# Antibody Fv variants against a Bacillota restriction endonuclease

Target, a restriction endonuclease from Bacillota: MGDGELTLHKGELAILTQNGGLDNVLKPLTREIKLFDSYVAGTSFIKDSTVFDELSEGDKLILRREENKFDDKAIVILTENEKKLGYVPEKDNVVFSRLMDAGKLLTARITKIKKLSESYTQIGIDIYLVDF

Starting Fv, with heavy chain (HC) and light chain (LC) each numbered sequentially: VH: QVQLVQSGAEVKKPGASVKVSCKGSGYTDGLYSYHWVRQAPGQRLEWIGEIIRRKGETKYNQKFKGRVTLTVDISASTAYMELSSLRSEDTAVYYCARADPFITMSIWGQGTLVTVSS VL: DVVMTQSPLSLPVTPGEPASISCRSSQSLVDSKGENKLNWYLQKPGQSPQLLIYGASDRFSGVPDRFSGSGSGTDFTLKISRVEAEDVGVYYCMQSLQTPYTFGQGTKVEIK

Folding the sequences together gives this model.
């Protein structure tokens, strides 16, 4: 489920014409464009590992830039209830952090959940750009 | 599974330096730092410092200021601690440990005994 | 530096009985987000420390539920509901609020 709110680039009033004009008035105001297949890094260190038992394939995830002493490009991955699952991997986060810092809205959806042990869960995700 | 494997035991004379390595394996990608902690015989654990893997930034316990240097080789997934001007009271087991944004010092190496004797 | 004080320093126990270890800090361990930066470690004989509890009360992955942590601010407690033979060793609290991170003196738990 994408955000139904029309998002404006900061300071611009022309965003409505950028949505494809009148031809798109009857369609969803947003669409999700798949950018990348990735995964959730750091799941083994999550404070409450039972959060992973609540997840299902297809679940929407929130991507958020985070002030973080470990990485200036950090992007935290949250459930819709804002519970932390981990981070976008450092090898993937350079481009996505730049997009987000430029005002682009990114989301993710779970593609795979694999519980390998009581203490380790692998979570695959697809990262999307929300296009207006 | 993440593991930290440290270099072997060392015997040093006073005034020498020692460099202990700490190699990570398993899930080495991510946001984490290496901590160093020592334990002299019969004593409590003592924190030496931290180095942030990606940034290379360090924090040191002021007790060791000027004598300890922490470095990291990102491509080798290996952290190093060098302690100079060794004294007999530096005899201890030296541990590396890994911390991430969620949980501090959750993964520990096996320890490296450093013995300083005349 | 934050001083960490544990009691007791020696705790002989009978298997199956509960055990309780106290840790007190010289200043509050609550960070700006309201989290207690207090951690508990077990060092079994001849081994490196292993994390049991972080955030004062959260069990690390794989730690049995007989271990529980409680407390806030300056006073913290680790409880073992039923001590087993494998639980022997030295227990340390550690504060991770500010550098240098500091440990308590340790509490040696042993079978009597």
């Amino acid at each position: 489920m994408g955000d139904g709110e029309l998002t404006l680039h900061k300071g611009e009033l022309a965003i409505l014409t950028q949505n494809g004009g009148l031809d798109n008035v009857l369609k969803p105001l947003t669409r999700e464009i798949k950018l990348f297949d990735s995964y959730v890094a750091g799941t083994s260190f999550i404070k409450d590992s039972t959060v992973f038992d609540e997840l299902s394939e297809g679940d929407k995830l929130i991507l958020r830039r985070e002030e973080n002493k470990f990485d200036d490009k950090a992007i935290v991955i949250l459930t819709e209830n804002e519970k932390k699952l981990g981070y976008v991997p450092e090898k993937d986060n350079v481009v996505f952090s730049r997009l987000m810092d430029a005002g682009k809205l990114l989301t993710a959806r779970i593609t795979k959940i694999k519980k390998l042990s009581e203490s380790y869960t692998q979570i695959g995700i697809d990262i999307y750009l929300v296009d207006f | 599974q993440v593991q930290l494997v440290q270099s072997g035991a060392e015997v040093k004379k006073p005034g020498a330096s020692v460099k202990v390595s700490c190699k990570g394996s398993g899930y080495t990608d991510g946001l984490y730092s290496y901590h160093w902690v020592r334990q002299a015989p019969g004593q409590r654990l003592e924190w030496i410092g931290e180095i942030i893997r990606r940034k290379g930034e360090t924090k040191y316990n002021q007790k060791f200021k000027g004598r300890v240097t922490l470095t990291v080789d990102i491509s080798a997934s290996t952290a190093y601690m060098e302690l100079s001007s060794l004294r007999s009271e530096d005899t201890a087991v030296y541990y590396c440990a890994r911390a991430d944004p969620f949980i501090t010092m959750s993964i520990w190496g096996q320890g490296t005994l450093v013995t300083v004797s005349s | 530096d934050v001083v960490m004080t544990q009691s007791p320093l020696s705790l002989p126990v009978t298997p199956g009985e509960p055990a309780s270890i106290s840790c007190r800090s010289s200043q509050s361990l609550v960070d700006s987000k309201g989290e207690n930066k207090l951690n508990w470690y077990l060092q079994k004989p001849g081994q490196s420390p292993q994390l049991l509890i972080y955030g004062a009360s959260d069990r690390f992955s794989g730690v049995p539920d007989r271990f529980s942590g409680s407390g806030s601010g300056t006073d913290f407690t680790l409880k073992i509901s039923r001590v087993e033979a494998e639980d022997v060793g030295v227990y340390y609290c550690m504060q991770s609020l500010q550098t240098p991170y500091t440990f308590g003196q340790g509490t040696k738990v042993e079978i009597k």

All structures and outcomes below were predicted by a model, and none was verified by measurement.

Design 1. HC leucine 31 was changed to threonine and HC arginine 54 to lysine. Versus the starting Fv, which served as the initial reference, the pair was predicted to bind worse. HC Leu31 had rested against target Phe70, Asp71 and Tyr87, while HC Arg54 had formed a salt bridge with target Asp71 and a hydrogen bond with Asn93. Threonine offers less nonpolar surface, and lysine keeps the charge but has fewer hydrogen bond donors. Either could have mattered, but the variant could not be placed reliably on the target. Neither substitution was kept.

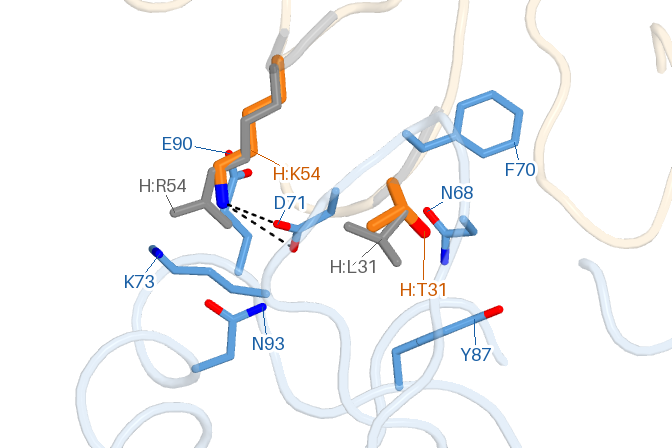
HC arginine 54 to lysine and leucine 31 to threonine near target Phe70, Asp71, Tyr87, Glu90 and Asn93, with old side chains in gray, new ones in orange and target residues in blue. Throughout, dashed lines are the polar contacts of just the one model drawn; the text follows the consensus of the predictions, so the two can differ.

Design 2. As a result of changing HC alanine 99 to serine, predicted affinity toward the target was gained. In CDR-H3, alanine had only grazed target Phe70, whereas serine sat against it. The added hydroxyl probably gave this small side chain enough reach to meet the ring without crowding it. This design became the reference.

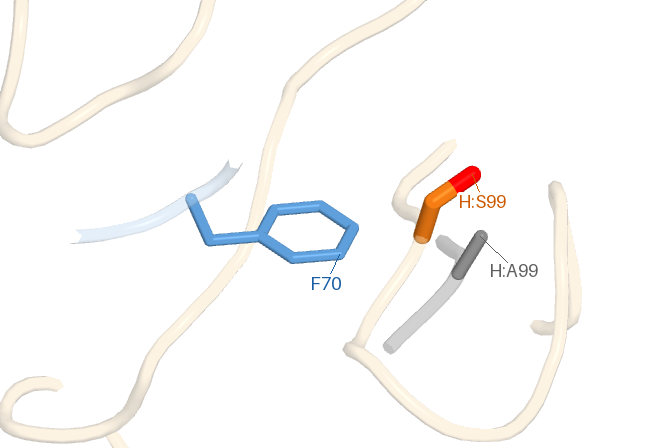
HC alanine 99 to serine, with target Phe70.

Design 3. The HC isoleucine 52 to tryptophan variant was expected to show far weaker binding than the reference. In CDR-H2, isoleucine had lain against target Lys69 and Phe70. No dependable binding geometry emerged for the variant, but the much larger indole plausibly did not fit a space suited to a compact aliphatic group. Isoleucine was retained.

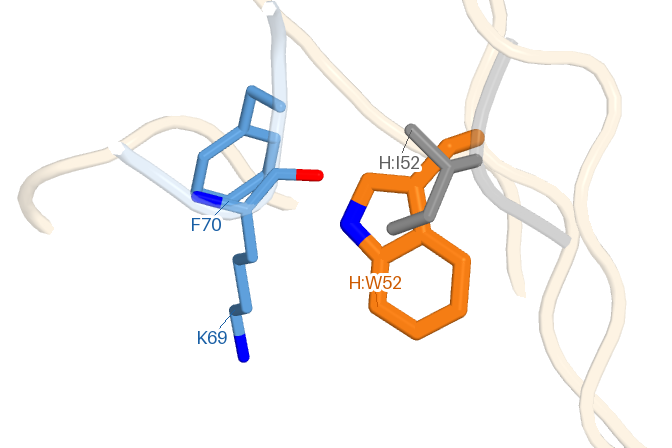
HC isoleucine 52 to tryptophan, with target Lys69 and Phe70.

Design 4. HC leucine 31 was changed to valine and HC glutamate 50 to tyrosine. Versus the reference, this combination was modelled as binding far worse, and its placement was uncertain. HC Glu50 in CDR-H2 had made a salt bridge with target Lys69, which neutral tyrosine could not reproduce. The shorter valine in CDR-H1 may also have fallen short of target Phe70 and Tyr87. The two effects could not be separated, and both substitutions were dropped.

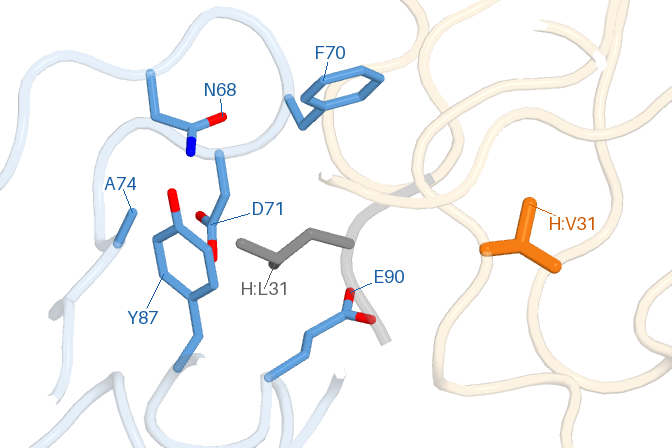
HC leucine 31 to valine, with the variant laid onto the earlier design's pose near target Phe70, Asp71 and Tyr87.

Design 5. As a result of changing HC leucine 31 to phenylalanine, computed affinity was essentially neither gained nor lost. The ring kept leucine's contacts with target Phe70, Asp71 and Tyr87 and also reached Ala74 and Glu90. Elsewhere, HC Arg54 no longer lay near the like charge of target Lys73, but HC Asp29 lost its hydrogen bond to target Tyr39 and HC Ser99 its contact with target Phe70. Gains and losses may have cancelled. The reference kept leucine.

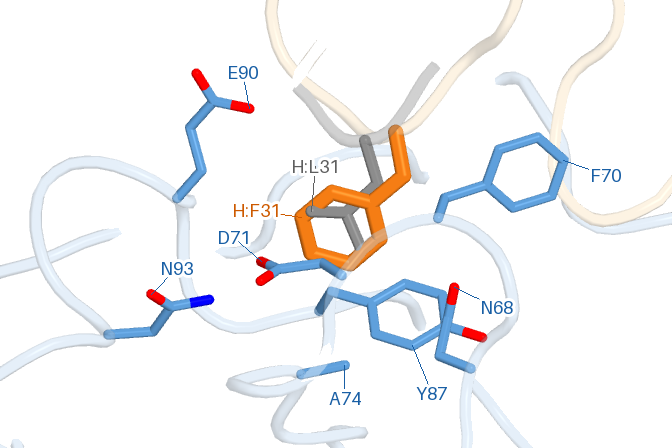
HC leucine 31 to phenylalanine, with target Phe70, Asp71, Ala74, Tyr87 and Glu90.

Design 6. The LC tyrosine 101 to asparagine variant was predicted to bind on par with the reference. This CDR-L3 tyrosine had only brushed target Lys69, and asparagine made no lasting contact with the target. The ring seemed to contribute little, and the accompanying loss of contact between HC Ser99 and target Phe70 brought no evident penalty. The substitution was not adopted.

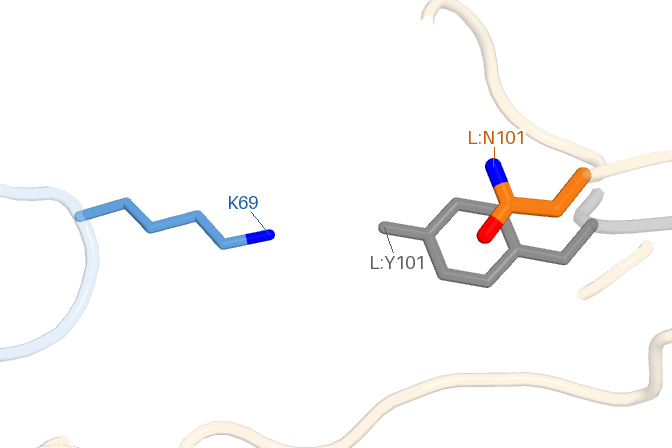
LC tyrosine 101 to asparagine, with target Lys69.

Design 7. HC tyrosine 27 was changed to phenylalanine and HC glutamate 50 to tyrosine. Versus the reference, the pair was computed to bind far worse, with no trustworthy arrangement of the complex. HC Tyr27 in CDR-H1 had leaned on target Tyr120, and phenylalanine removed only its hydroxyl. The other substitution again removed the charged partner of target Lys69. Its presence in both this design and design 4 made it the likelier cause, although it was never tested alone. The reference was unchanged.

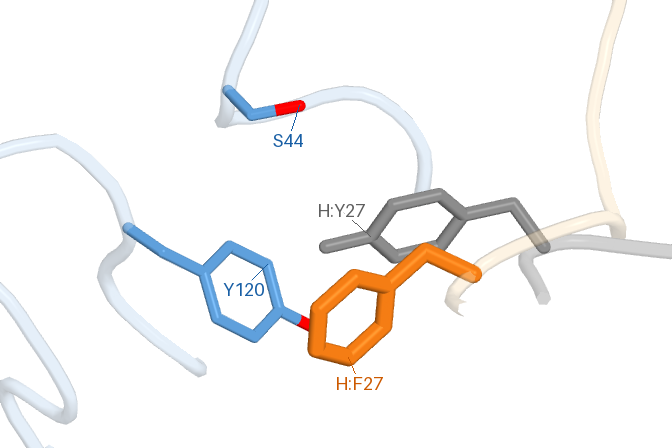
HC tyrosine 27 to phenylalanine, with target Ser44 and Tyr120.

Design 8. With LC aspartate 58 changed to lysine, modelled affinity showed no real gain or loss. The CDR-L2 aspartate had formed a salt bridge with target Lys47, while lysine found no stable partner. HC Lys55 also lost its packing against target Lys69, and HC Arg54 was no longer close to target Lys73. Tolerance of a charge reversal suggested that this bridge was worth little, as is common for ion pairs exposed to water. Aspartate stayed.

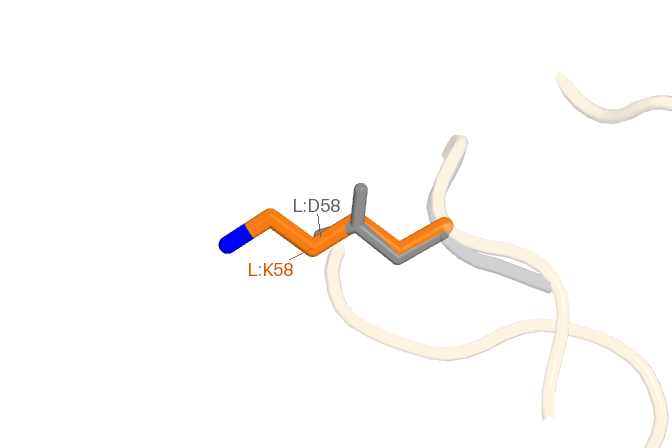
LC aspartate 58 to lysine, with the old binder laid onto the new pose and no target residue close enough to be drawn.

Design 9. The LC tyrosine 101 to glutamate variant was expected to show about the same binding as the reference. Tyrosine had been at the very edge of target Lys69, but glutamate formed no persistent contact despite its complementary charge. A nearby opposite charge was apparently not enough to make a salt bridge. The substitution was not carried forward.

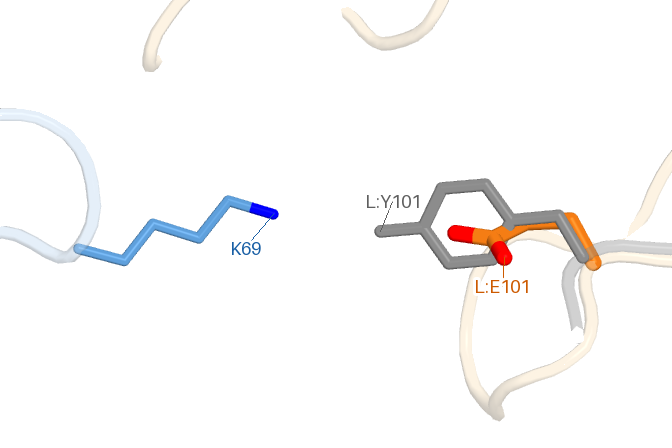
LC tyrosine 101 to glutamate, with target Lys69.

Design 10. LC serine 61 was changed to tyrosine. Versus the reference, the variant was predicted to bind about equally well. The CDR-L2 serine had scarcely reached target Ser119, and tyrosine settled against it. Covering a small polar loop residue probably offered little hydrophobic benefit. Serine was retained.

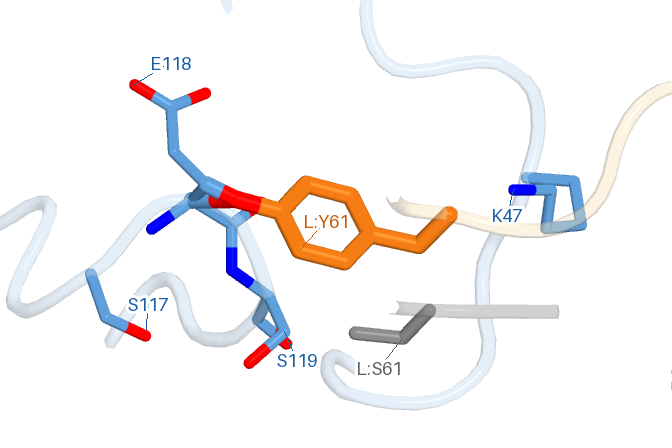
LC serine 61 to tyrosine, with target Lys47, Ser117, Glu118 and Ser119.

Design 11. As a result of changing HC tyrosine 32 to phenylalanine, predicted affinity neither rose nor fell appreciably. Both rings at this CDR-H1 position made only glancing contact with target Phe70. The hydroxyl appeared dispensable, even though the hydrogen bond from HC Asp29 to target Tyr39 disappeared with it. The reference kept tyrosine.

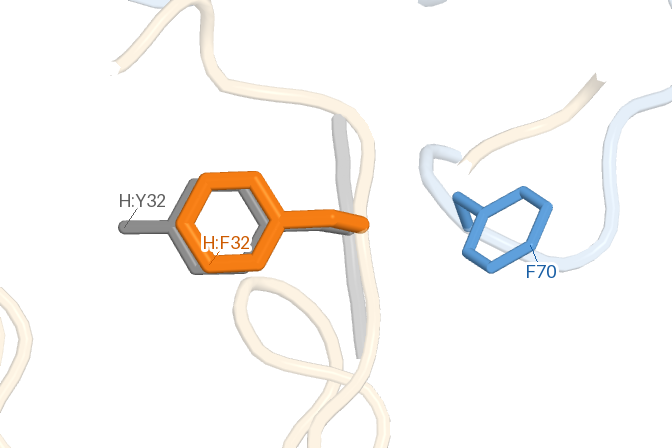
HC tyrosine 32 to phenylalanine, with target Phe70.

Design 12. The variant combining HC tyrosine 32 to phenylalanine with HC arginine 53 to histidine was expected to show weaker binding than the reference. Its position on the target was unresolved. HC Arg53 in CDR-H2 had formed a salt bridge with target Glu90, for which the shorter, mostly neutral histidine would be a poor partner. Since phenylalanine alone had been tolerated in design 11, losing arginine was the probable cause. Neither substitution was kept.

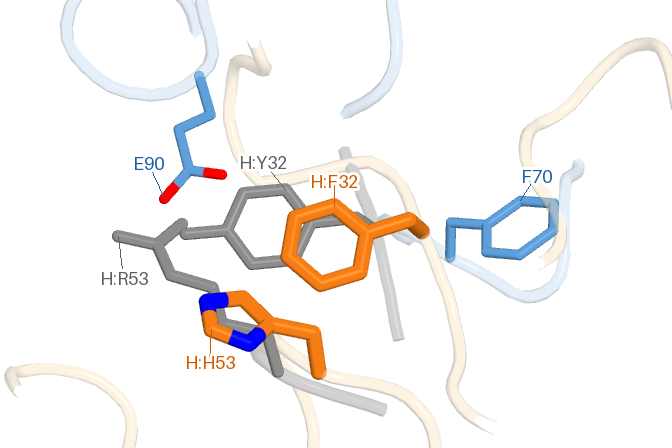
HC tyrosine 32 to phenylalanine and arginine 53 to histidine, with target Phe70 and Glu90.

Design 13. HC phenylalanine 102 was changed to aspartate. Versus the reference, this design was predicted to bind far better. The CDR-H3 phenylalanine had touched target Phe45, Ile46, Lys84 and Tyr87. Aspartate kept only the contact with Lys84 but added a salt bridge to it, and HC Val2 in the framework came to rest on target Phe45. Pairing the lysine's charge seemed to be worth more than the broad aromatic contact, and removing the ring may also have let the HC settle differently around target Phe45. This design, still carrying HC Ser99, became the reference.

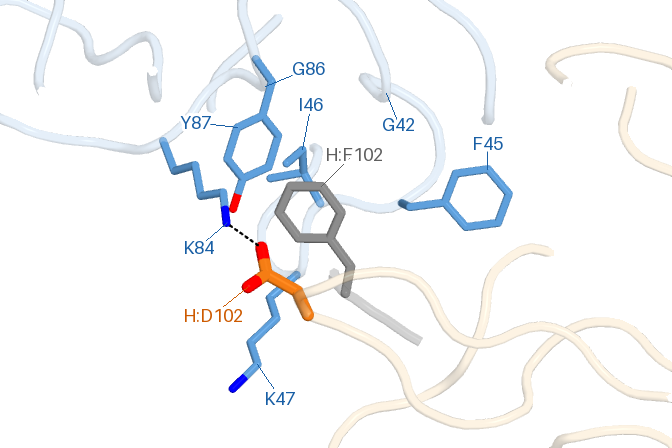
HC phenylalanine 102 to aspartate, with target Phe45, Ile46, Lys84 and Tyr87.

Design 14. When LC tyrosine 101 to glutamate was repeated on the new reference, computed affinity was again neither clearly gained nor lost. As in design 9, a marginal contact with target Lys69 gave way to no consistent contact. The altered CDR-H3 had apparently not made this position more useful, and tyrosine stayed.

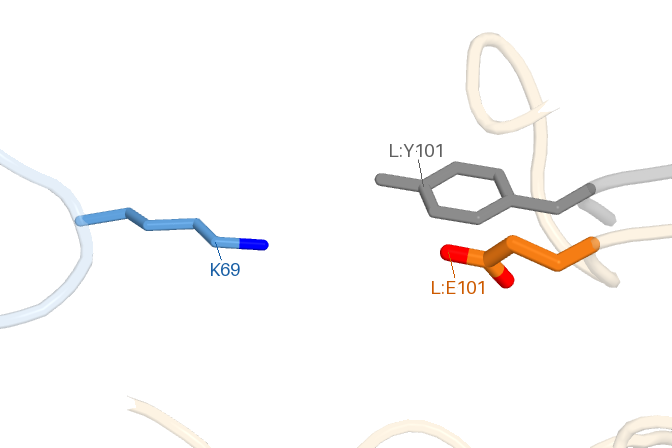
LC tyrosine 101 to glutamate, shown beside target Lys69.

Design 15. The variant combining HC tyrosine 34 to isoleucine with HC methionine 105 to leucine was expected to show stronger binding than the reference. Neither position, in CDR-H1 and CDR-H3 respectively, steadily touched the target before or after, so their own contacts did not explain the result. Elsewhere, HC Tyr27 left target Ala41, Gly42 and Phe45 for Tyr120, its partner in the starting Fv. HC Asp29 gained contact with target Ala41, and HC Ser106 with target Phe45. The substitutions may have adjusted the loops from within, though neither could be credited alone. Both entered the reference.

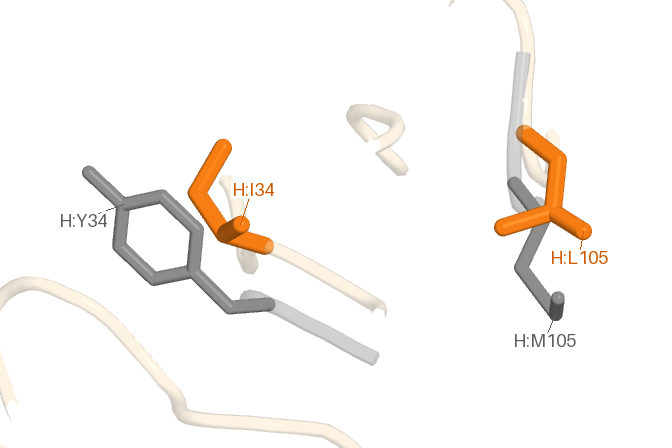
HC tyrosine 34 to isoleucine and methionine 105 to leucine, with no target residue close enough to be drawn.

Design 16. HC tyrosine 32 was changed to aspartate. Versus the reference, the variant was modelled as binding far worse. Both side chains merely skimmed target Phe70, but HC Tyr27 lost contact with target Tyr120, HC Asp29 lost its hydrogen bond to target Tyr39, and HC Asp100 left target Phe45. Given the earlier tolerance of phenylalanine, a ring here probably supported the surrounding loops in a way that a small charged group could not. The substitution was rejected.

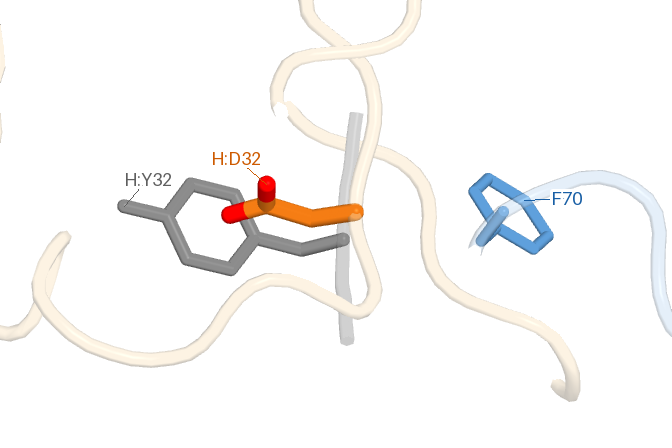
HC tyrosine 32 to aspartate, with target Phe70.

The best overall was design 15, predicted to bind far better than the starting Fv and with a confidently modelled interface. It carried HC alanine 99 to serine, phenylalanine 102 to aspartate, tyrosine 34 to isoleucine and methionine 105 to leucine, with the LC unchanged.

Final sequence: VH: QVQLVQSGAEVKKPGASVKVSCKGSGYTDGLYSIHWVRQAPGQRLEWIGEIIRRKGETKYNQKFKGRVTLTVDISASTAYMELSSLRSEDTAVYYCARSDPDITLSIWGQGTLVTVSS VL: DVVMTQSPLSLPVTPGEPASISCRSSQSLVDSKGENKLNWYLQKPGQSPQLLIYGASDRFSGVPDRFSGSGSGTDFTLKISRVEAEDVGVYYCMQSLQTPYTFGQGTKVEIK

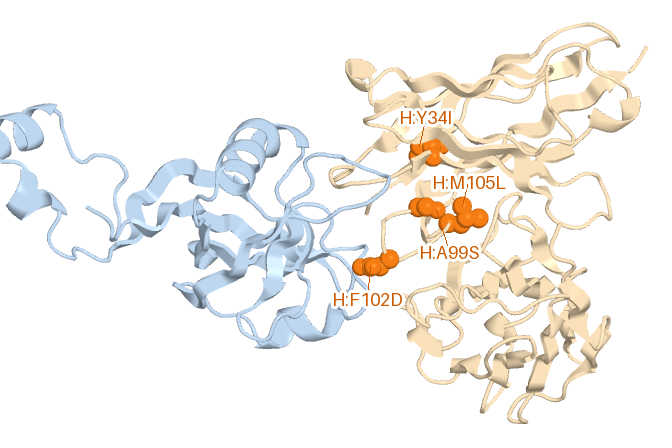
The whole final complex, with the target in pale blue, the binder in pale orange and side chains that differ from the start as orange spheres.

The predictions favored an interface carried mainly by the HC and built around the target's aromatic residues. Target Phe70 was covered by HC Leu31, Ser33, Ile52 and Pro101, with Leu31 and Pro101 also meeting target Tyr87. This patch suited leucine or phenylalanine at HC 31, a compact hydrophobic residue at HC 52, and serine over alanine at HC 99, although that serine's contact did not persist in the final model. Target Phe45 was surrounded by HC Val2, Arg98, Asp100, Ile103, Ser106 and Ile107, while HC Tyr27 and Asp29 engaged target Tyr120 and Tyr39 respectively. Behind these contacts, the models preferred an aromatic ring at HC 32 and the pairing of HC Ile34 with Leu105.

Around these patches, the predictions favored complementary charges: acidic residues at HC 102 and 50 for target Lys84 and Lys69, and arginines at HC 53 and 54 for target Glu90 and Asp71. Of these, only HC 102 was tested by a single substitution. The models argued against tryptophan at HC 52, aspartate at HC 32, and combinations that shortened HC Leu31 or replaced HC Glu50, Arg53 or Arg54. The substitutions tried at LC 58, 61 and 101 made little difference to predicted binding.